Antibody Design Against a DUF2853 Family Protein

The target is a bacterial DUF2853 family protein: MTDWAADVKIYRPDADDAAIEGLLKTYRLVMTNRDSAYVAFSDPTELATVKTSFLQKKLGLTDSNEVLDAALAEVGETLKADRTKSRITVYYLLAEKFGKLDLFH

The starting antibody Fv, numbered sequentially along each chain: VH: QVQLVESGGGVAQPGRSLRLSCAASGFTFIKKDMHWVRQAPGKGLEWVAGISFDGTEKYYTDSVKGRFTISRDNSRSTLYLDINSLRAEDTAVYYCAREAQPDRPPELDLWGLGTLVTVSS VL: DIQVTQSPSSLSAFVGDRVTITCRASQGIRNYLNWYQQKPGRAPKLLISSTSTLQRGVPSRFTASGSGTHFTLTISSLQPEDFATYYCQQSSRTGRVAFGGGTKVDIK

Predicted complex (target, then binder):
């Protein structure tokens, strides 16, 4: 069983543990499926789904597409050493970037 | 028919160079990360190199760094391995292998039959 | 390079026997462990992906499990076509790949 909380801490050693737990609780079933546990940054359709389902719907963001796409690109760059990018880590970094970690407490 | 066909193996002397080729057919090659895996006679599998679908990321096992170059020509659906400064320990069957899904942990779901490289004096 | 150790290196068994092959991975890595079957003179074939997922066409007598650093492949009732060499395979976070040393399953 992969330790998804430890995955976040590779990039954020002092991560908000309550937010990690909230994300894991919210996405528990998603993370048990290998295909959905990772985000494919090479797939524009998958990134568009992250934008609509997570950034716009879950985080409630009304920012322009340009701002949201730039945020995704920045997270992709932060995680470039990871060939396979954990959905929980991606979501944590996005929520952190927009000051929305409190939604998962 | 979905297949990978390797070629370019043969007998070579130490210090020489070879190019191995792998022709892909029956699937969308430009959407697949690709790998080379070798197997010395009577020995186990050894991963050699991998390359991303667009060719921008290349990975090598430590023992071949600086001597081997992986590359691909997506217009010809062909994977290559350039082997320079051949050594006796490079004697092996070389397999071309396809990775099942991009941006997921590597799993090699399609293999060629291999091409034999024999390095002898 | 990441390292994966596999045991036993060989075993002999009768048709109908239950066999178990063990693979140990580096501690604390993501658990991307796969299993392959290779018959003499042939290329390897992917049997199990993602620790426990059987590939299409793989008989249900093959099962695999594991977590952390300990992984197993079990064949519940060996058939004549199952005599082969089995390899586990793991990948690092950065995309490097490693195979176990293999387990040769021979007819007894």
């Amino acid at each position: 069983m992969t330790d998804w909380a430890a995955d976040v801490k590779i990039y954020r050693p002092d991560a908000d543990d309550a937010a990690i737990e909230g994300l894991l609780k919210t996405y528990r079933l998603v993370m048990t499926n290998r295909d959905s546990a990772y985000v494919a940054f090479s797939d524009p359709t998958e990134l568009a789904t992250v934008k609509t389902s997570f950034l716009q719907k879950k985080l409630g963001l009304t920012d322009s597409n340009e701002v949201l796409d730039a945020a995704l690109a920045e997270v992709g760059e932060t995680l470039k050493a990871d060939r396979t990018k954990s959905r929980i880590t991606v979501y944590y970094l996005l929520a952190e970037k927009f000051g929305k970690l409190d939604l998962f407490h | 028919q979905v297949q990978l066909v390797e070629s370019g193996g043969g007998v070579a002397q130490p210090g020489r160079s070879l190019r191995l080729s792998c022709a892909a057919s029956g699937f969308t090659f430009i959407k697949k990360d690709m790998h080379w895996v070798r197997q010395a006679p009577g020995k186990g599998l050894e991963w050699v190199a991998g390359i991303s679908f667009d060719g921008t990321e290349k990975y090598y096992t430590d023992s071949v760094k600086g001597r081997f170059t992986i590359s691909r020509d997506n217009s010809r659906s062909t994977l290559y391995l350039d082997i320079n400064s051949l050594r006796a320990e490079d004697t092996a069957v070389y397999y071309c292998a396809r990775e099942a899904q991009p941006d997921r942990p590597p799993e090699l779901d399609l293999w060629g039959l291999g091409t034999l490289v024999t390095v002898s004096s | 390079d990441i390292q994966v150790t596999q045991s036993p290196s060989s075993l002999s068994a009768f048709v109908g026997d239950r066999v178990t092959i063990t693979c140990r991975a580096s501690q604390g890595i993501r658990n991307y462990l796969n299993w392959y079957q290779q018959k003499p003179g042939r290329a390897p074939k992917l049997l199990i992906s993602s620790t426990s997922t059987l590939q299409r066409g793989v008989p249900s007598r093959f099962t695999a499990s594991g977590s952390g650093t300990h992984f197993t492949l079990t064949i519940s009732s060996l058939q004549p076509e199952d005599f082969a060499t089995y390899y586990c395979q793991q990948s690092s976070r950065t995309g490097r790949v490693a195979f176990g040393g293999g387990t040769k399953v021979d007819i007894k």

All structures and binding effects here are computed, not measured.

1. Heavy Phe53, in CDR-H2, rests against target Ser42. Is predicted binding enhanced by F53Y? No, it is essentially unaltered. Tyrosine makes the same contact, and its hydroxyl apparently adds nothing. The starting design remains the baseline.

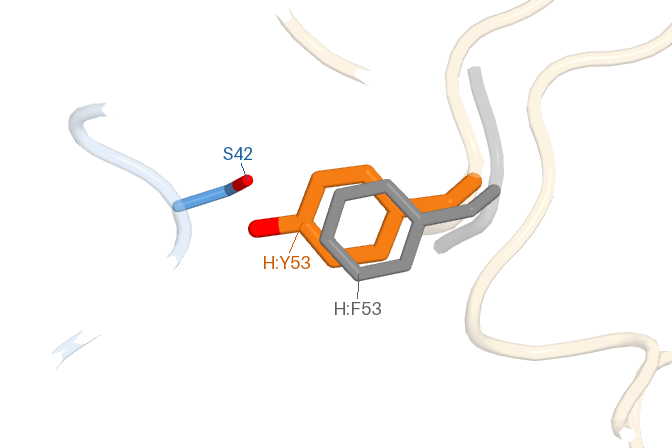
Heavy F53Y beside target Ser42, with the old side chain gray, the new one orange and the target blue. Only one of the repeated predictions is pictured each time, with dashes for its possible hydrogen bonds; the discussion ignores those that don't recur across predictions.

2. Heavy Asp103, in CDR-H3, lies against target Ala40 and hydrogen-bonds to Ser42, including its backbone. How does D103E change predicted binding? It boosts it greatly and becomes the baseline. Glutamate keeps those contacts and adds a hydrogen bond to the target's Phe41 backbone. The extra methylene probably lets the carboxylate reach this loop's amide groups better.

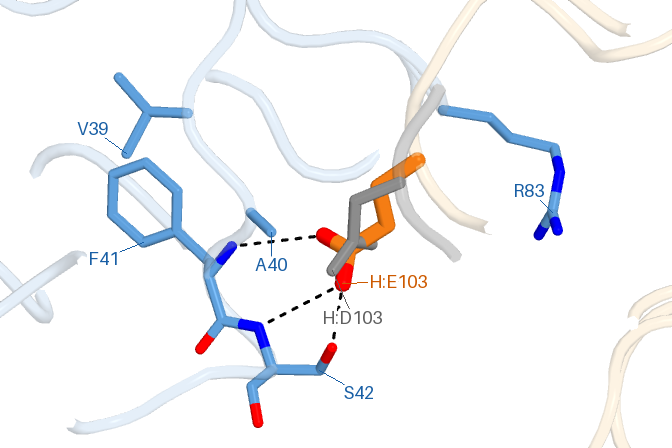
Heavy D103E with target Ala40, Phe41 and Ser42.

3. Heavy Arg104, in CDR-H3, lies along target Arg34, Asp35 and Tyr38, hydrogen-bonds to the Asp35 backbone and forms a salt bridge with Glu46. Where does R104Y land relative to the baseline? Far below it in the prediction. Tyrosine loses the Tyr38 contact and offers Glu46 only a neutral hydrogen bond, suggesting that this acidic patch prefers a positive charge.

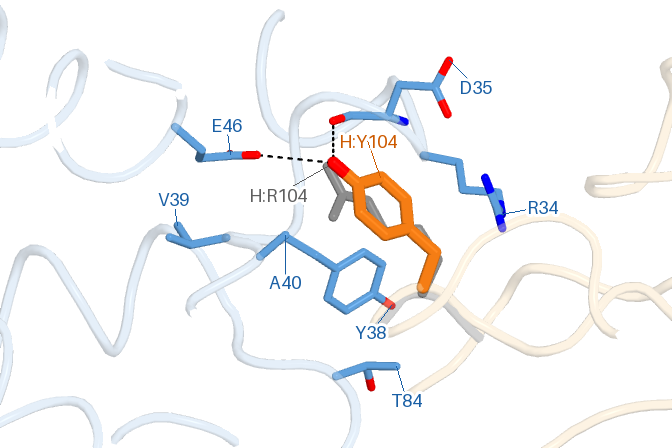
Heavy R104Y among target Arg34, Asp35, Tyr38 and Glu46.

4. Light Tyr32, in CDR-L1, leans on target Arg34 in the baseline. Does Y32E enhance predicted binding? Yes, and it is carried forward. Glutamate only grazes target Arg34 and Tyr38, so direct contacts do not explain the gain. A negative charge near the arginine may help.

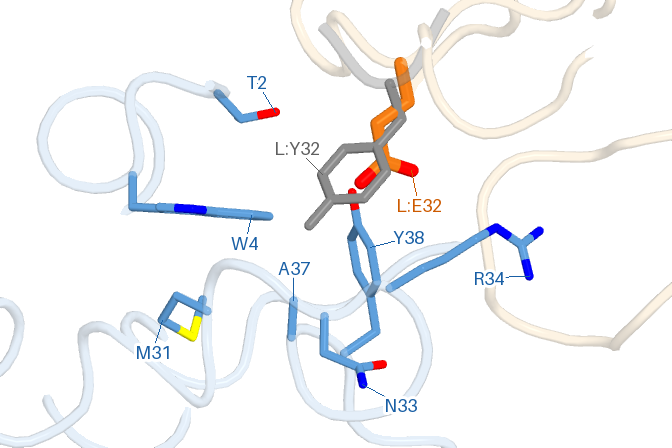
Light Y32E near target Arg34 and Tyr38.

5. Heavy Phe53 touches target Ser42, and heavy Glu103 bonds to the same loop. Light Arg30, in CDR-L1, pairs with target Asp7 and Asp82 and contacts Tyr38 and Thr84. What does heavy F53Y/E103V with light R30I do to predicted binding? It erodes it severely, leaving no reliable model of the complex. Valine and isoleucine side chains cannot form the polar bonds they replace, a likely cause, though their effects cannot be separated.

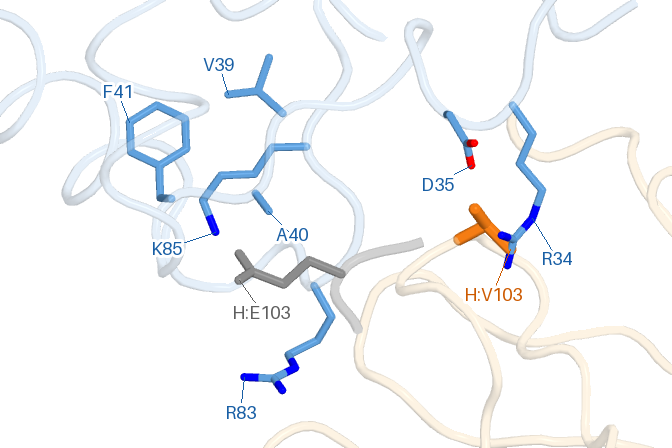
Heavy E103V, laid onto the earlier design's pose, near target Val39, Ala40 and Phe41.

6. Heavy Glu57, in CDR-H2, just brushes target Arg83, while heavy Glu99 and Pro106, in CDR-H3, have no stable contact in the baseline. Where does E57K/E99D/P106I land? Above the baseline in the prediction, so all three are kept. Asp99 forms a salt bridge with target Arg83, Ile106 nestles against that arginine, and Lys57 skims target Lys80. Heavy Arg104 also gains a salt bridge with target Asp35. A closer fit around Arg83 is a plausible reason, but no single mutation can be credited.

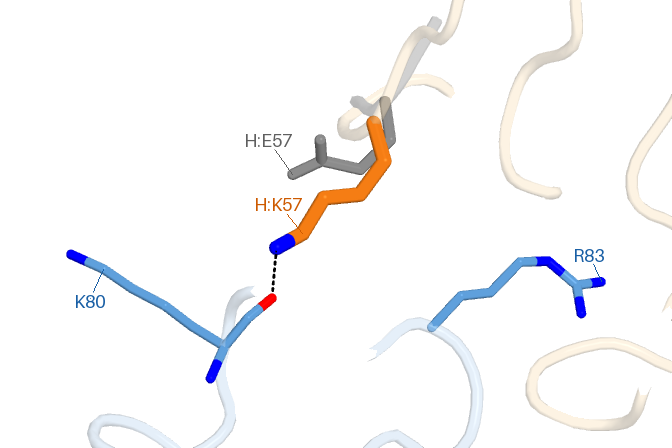
Heavy E57K near target Lys80 and Arg83.

7. Heavy Gln101, in CDR-H3, makes only glancing contact with target Arg34, Asp35 and Arg83. Is predicted binding enhanced by Q101E? No, it is essentially unaltered, and glutamine stays. The new negative charge sits near target Asp35, where any repulsion may be offset by nearby Arg34.

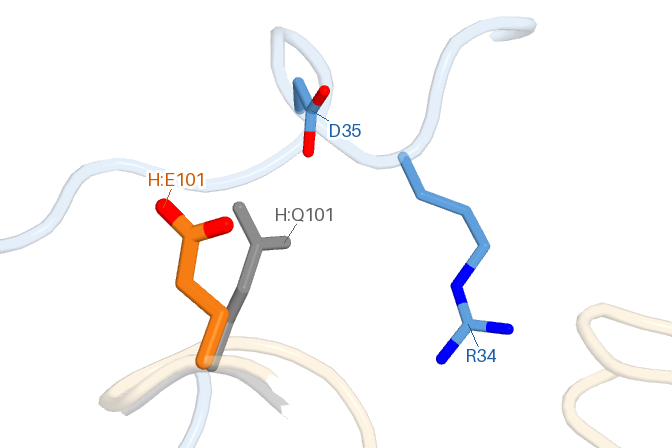
Heavy Q101E near target Arg34 and Asp35.

8. Light Asn31, in CDR-L1, sits against target Met1 and Thr2, with a backbone hydrogen bond to Thr2. How does N31A change predicted binding? It leaves it about as is, and the baseline stands. Alanine scarcely reaches Thr2, so these contacts with the target's N-terminus seem dispensable.

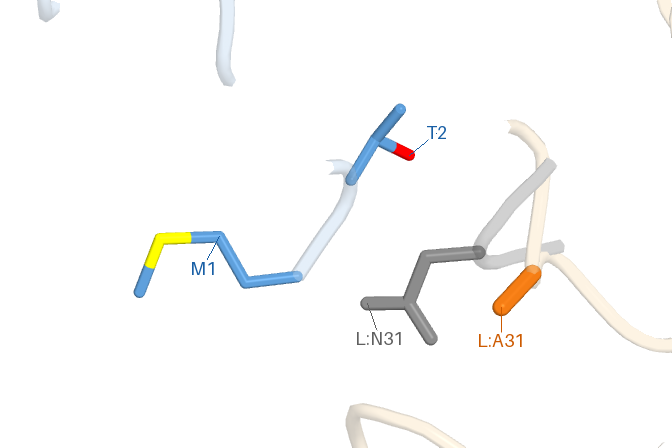
Light N31A beside target Met1 and Thr2.

9. Heavy Phe53 meets target Ser42, heavy Tyr59 in CDR-H2 grazes Arg83, and heavy Glu103 bonds to Phe41 and Ser42. Where does F53L/Y59F/E103F fall relative to the baseline? Below it, by prediction. Phe59 settles against target Arg83, but Leu53 loses its contact and Phe103 only rests on Ala40. The missing hydrogen bonds may explain the drop, though three residues change together.

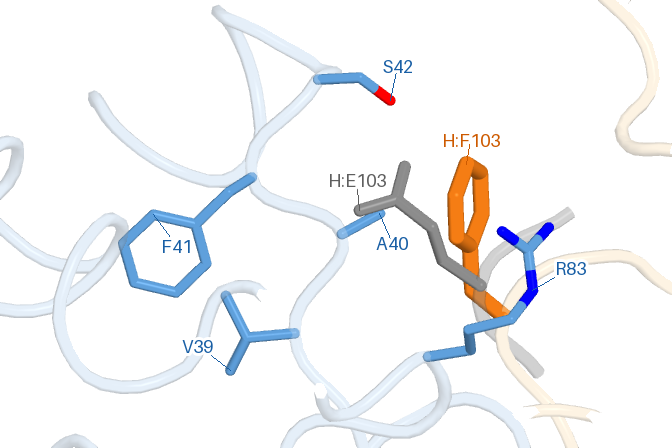
Heavy E103F with target Ala40, Phe41 and Ser42.

10. Heavy Tyr59 lies at the fringe of target Arg83. Does Y59L enhance predicted binding? No, it is much the same, and tyrosine stays. Leucine makes no lasting contact, which suggests that this position contributes little.

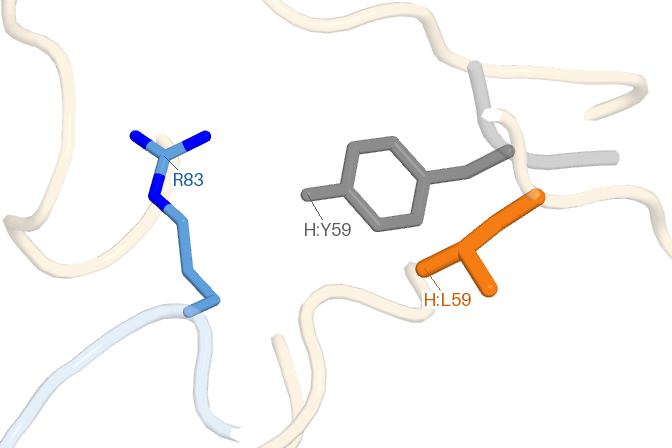
Heavy Y59L near target Arg83.

11. Heavy Phe53 and Glu103 both contact target Ser42, while heavy Arg104 pairs with Asp35 and Glu46. How does F53H/E103N/R104Y affect predicted binding? It erodes it. His53 hardly reaches Ser42, Asn103 keeps one bond to Ser42 but none to the loop's backbone, and Tyr104 packs in without salt bridges. Removing both charges probably costs binding, consistent with R104Y alone.

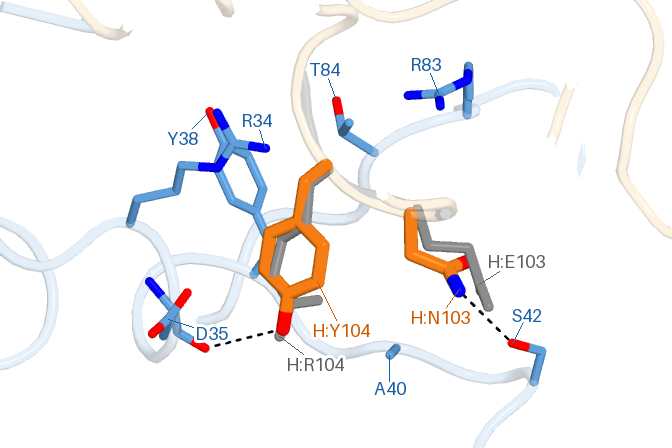
Heavy R104Y/E103N with target Asp35, Tyr38, Ala40 and Ser42.

12. Heavy Arg104 stretches past target Arg34 and Tyr38, forming salt bridges with Asp35 and Glu46. Where does R104N land? Below the baseline in predicted binding. Asparagine hydrogen-bonds to target Asp35 and keeps a backbone bond to Arg83, but the packing and both salt bridges vanish. Polarity without length or charge seems insufficient.

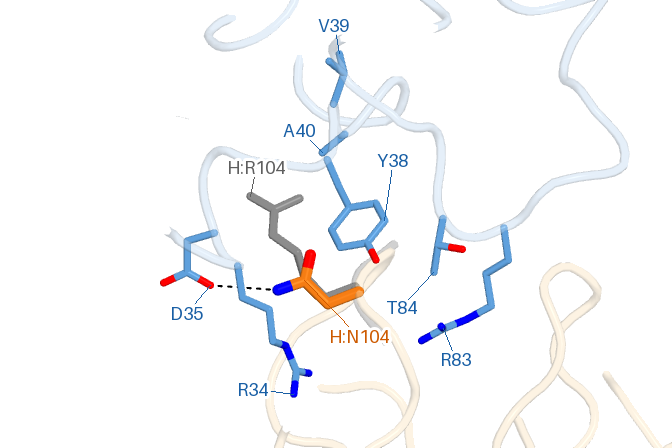
Heavy R104N among target Arg34, Asp35, Tyr38 and Arg83.

13. Heavy Glu103 bonds to target Phe41 and Ser42. Heavy Glu107, in CDR-H3, forms a salt bridge with target Arg34, which light Ser50, in CDR-L2, brushes. Is predicted binding enhanced by heavy E103R/E107Q with light S50I? No, it is diminished. Arg103 retains only the Ala40 contact, Gln107 loses the salt bridge, and Ile50 has no stable partner. Arginine, a hydrogen-bond donor, is probably a poor match for backbone NH groups, but any of the three could contribute.

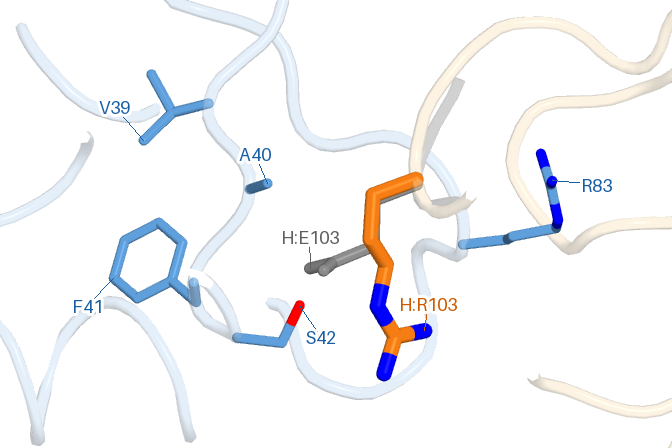
Heavy E103R with target Ala40, Phe41 and Ser42.

14. Heavy Glu103 holds the target's Ser42 loop, heavy Leu108 in CDR-H3 has no regular contact, and light Glu32 skims target Arg34. What does heavy E103F/L108F with light E32Y do to predicted binding? It erodes it sharply. Phe103 touches target Ala40 and Ser42 without hydrogen bonds, Phe108 finds no partner, and Tyr32 lies against target Tyr38. The design removes two glutamates that each helped earlier, so their losses may add up.

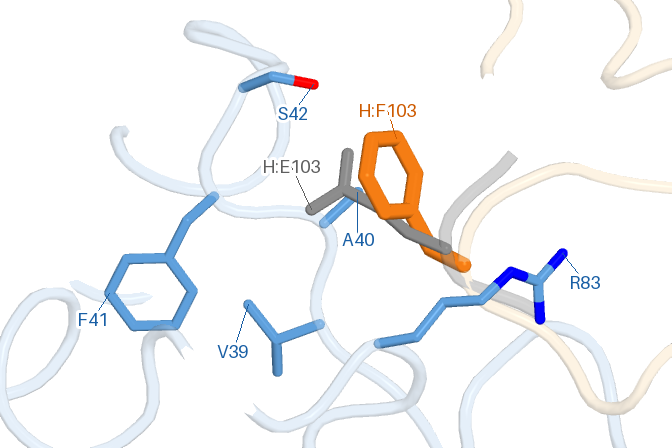
Heavy E103F beside target Ala40, Phe41 and Ser42.

15. Heavy Asp99 forms a salt bridge with target Arg83. Where does D99W land relative to the baseline? Far below it in the prediction. Tryptophan lies against Arg83 but cannot balance its charge, and heavy Arg104 loses its packing on target Arg34 and Asp35 and its Asp35 salt bridge. The bulky ring may disturb the seating of CDR-H3.

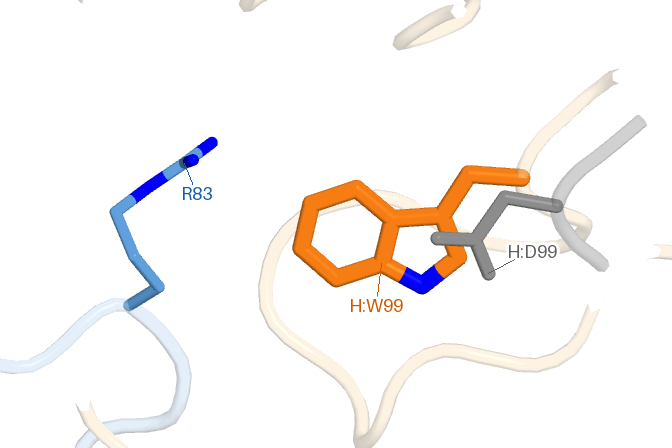
Heavy D99W beside target Arg83.

16. Heavy Glu103 rests on target Ala40 and hydrogen-bonds to Phe41 and Ser42. Does E103Y enhance predicted binding? No, it diminishes it. Tyrosine keeps the Ala40 contact and one bond to Ser42 but loses both backbone bonds, and heavy Arg104 lets go of target Glu46. As the only mutation here, it supports the inference that this loop needs a carboxylate.

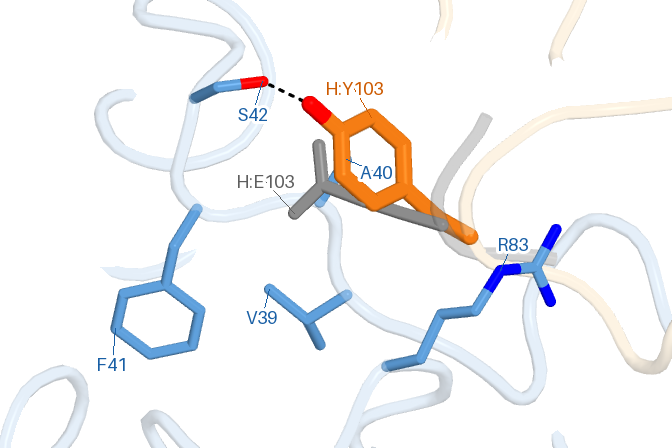
Heavy E103Y with target Ala40, Phe41 and Ser42.

17. Heavy Arg104 pairs with target Asp35 and Glu46, and heavy Ile106 touches Arg83. Light Arg93, in CDR-L3, pairs with target Asp82 and contacts Ile10 and Tyr11. How does heavy R104K/I106W with light R93W change predicted binding? It erodes it badly. Lys104 keeps the Glu46 salt bridge but loses the other and its packing, while Trp106 still meets Arg83. Trp93 trades its salt bridge for a hydrogen bond and loses Tyr11. Lost charge pairs and added bulk are both plausible causes.

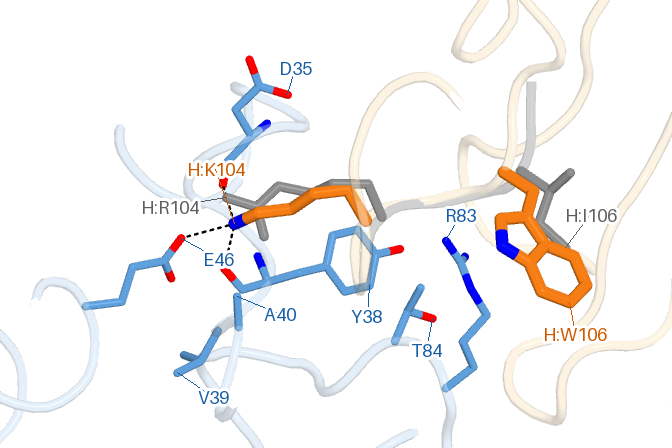
Heavy R104K/I106W among target Asp35, Tyr38, Glu46 and Arg83.

18. Besides contacting target Ile10, Tyr11 and Asp82, light Arg93 makes backbone hydrogen bonds with Arg83 and Thr84. Where does R93K land? On par with the baseline in the prediction, and arginine stays. Lysine gives up Ile10 and Tyr11, keeps Asp82 and the backbone bonds, and adds a salt bridge with target Asp7. Either positive side chain seems to serve.

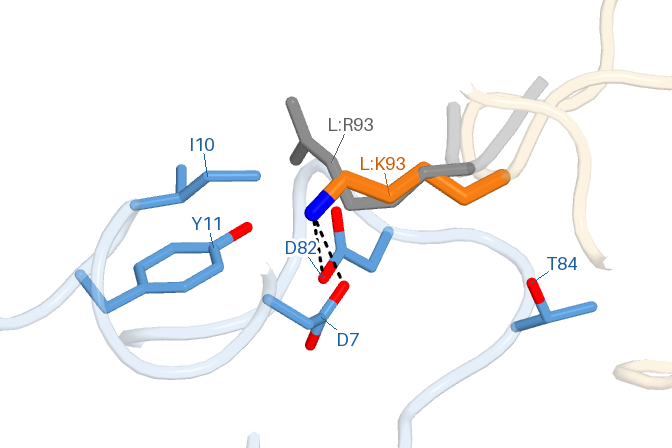
Light R93K among target Asp7, Ile10, Tyr11 and Asp82.

The best design carries heavy E57K/E99D/D103E/P106I and light Y32E, and is predicted to bind far better than the start, with a confidently modelled interface: VH: QVQLVESGGGVAQPGRSLRLSCAASGFTFIKKDMHWVRQAPGKGLEWVAGISFDGTKKYYTDSVKGRFTISRDNSRSTLYLDINSLRAEDTAVYYCARDAQPERPIELDLWGLGTLVTVSS VL: DIQVTQSPSSLSAFVGDRVTITCRASQGIRNELNWYQQKPGRAPKLLISSTSTLQRGVPSRFTASGSGTHFTLTISSLQPEDFATYYCQQSSRTGRVAFGGGTKVDIK

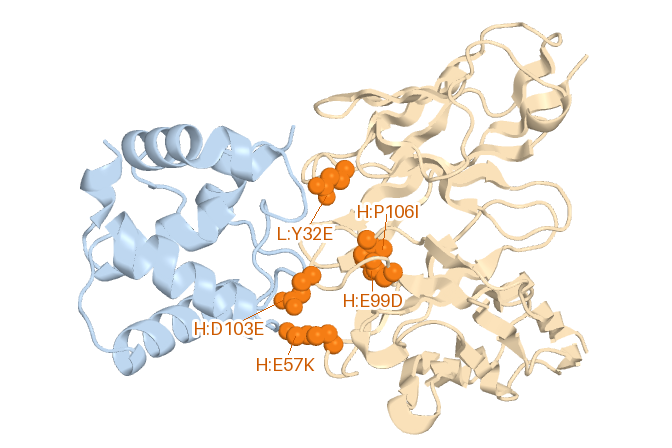
The final complex, with the target pale blue, the antibody pale orange and side chains that differ from the start as orange spheres.

What does this target want from a binder? The predictions favor well-placed charges, chiefly on CDR-H3. The clearest preferences are glutamate at heavy 103, reaching the backbone of target Phe41 and Ser42, and arginine at heavy 104, spanning target Asp35 and Glu46. Target Arg83 is well served by heavy Asp33 and Asp99 with Ile106 alongside, and target Arg34 by heavy Glu107, though heavy 33, 106 and 107 are never varied alone.

On the light chain, the predictions favor glutamate over tyrosine at 32 and accept arginine or lysine at 93, facing target Asp82. Light Arg30 pairs with target Asp7, but its own contribution is not isolated. Heavy 53, 59 and 101 and light 31 tolerate the single mutations tried, with no clear gain. Above all, the predictions argue against aromatic residues at heavy 99, 103 and 104, and against giving up their charges, even when the replacement still touches the target.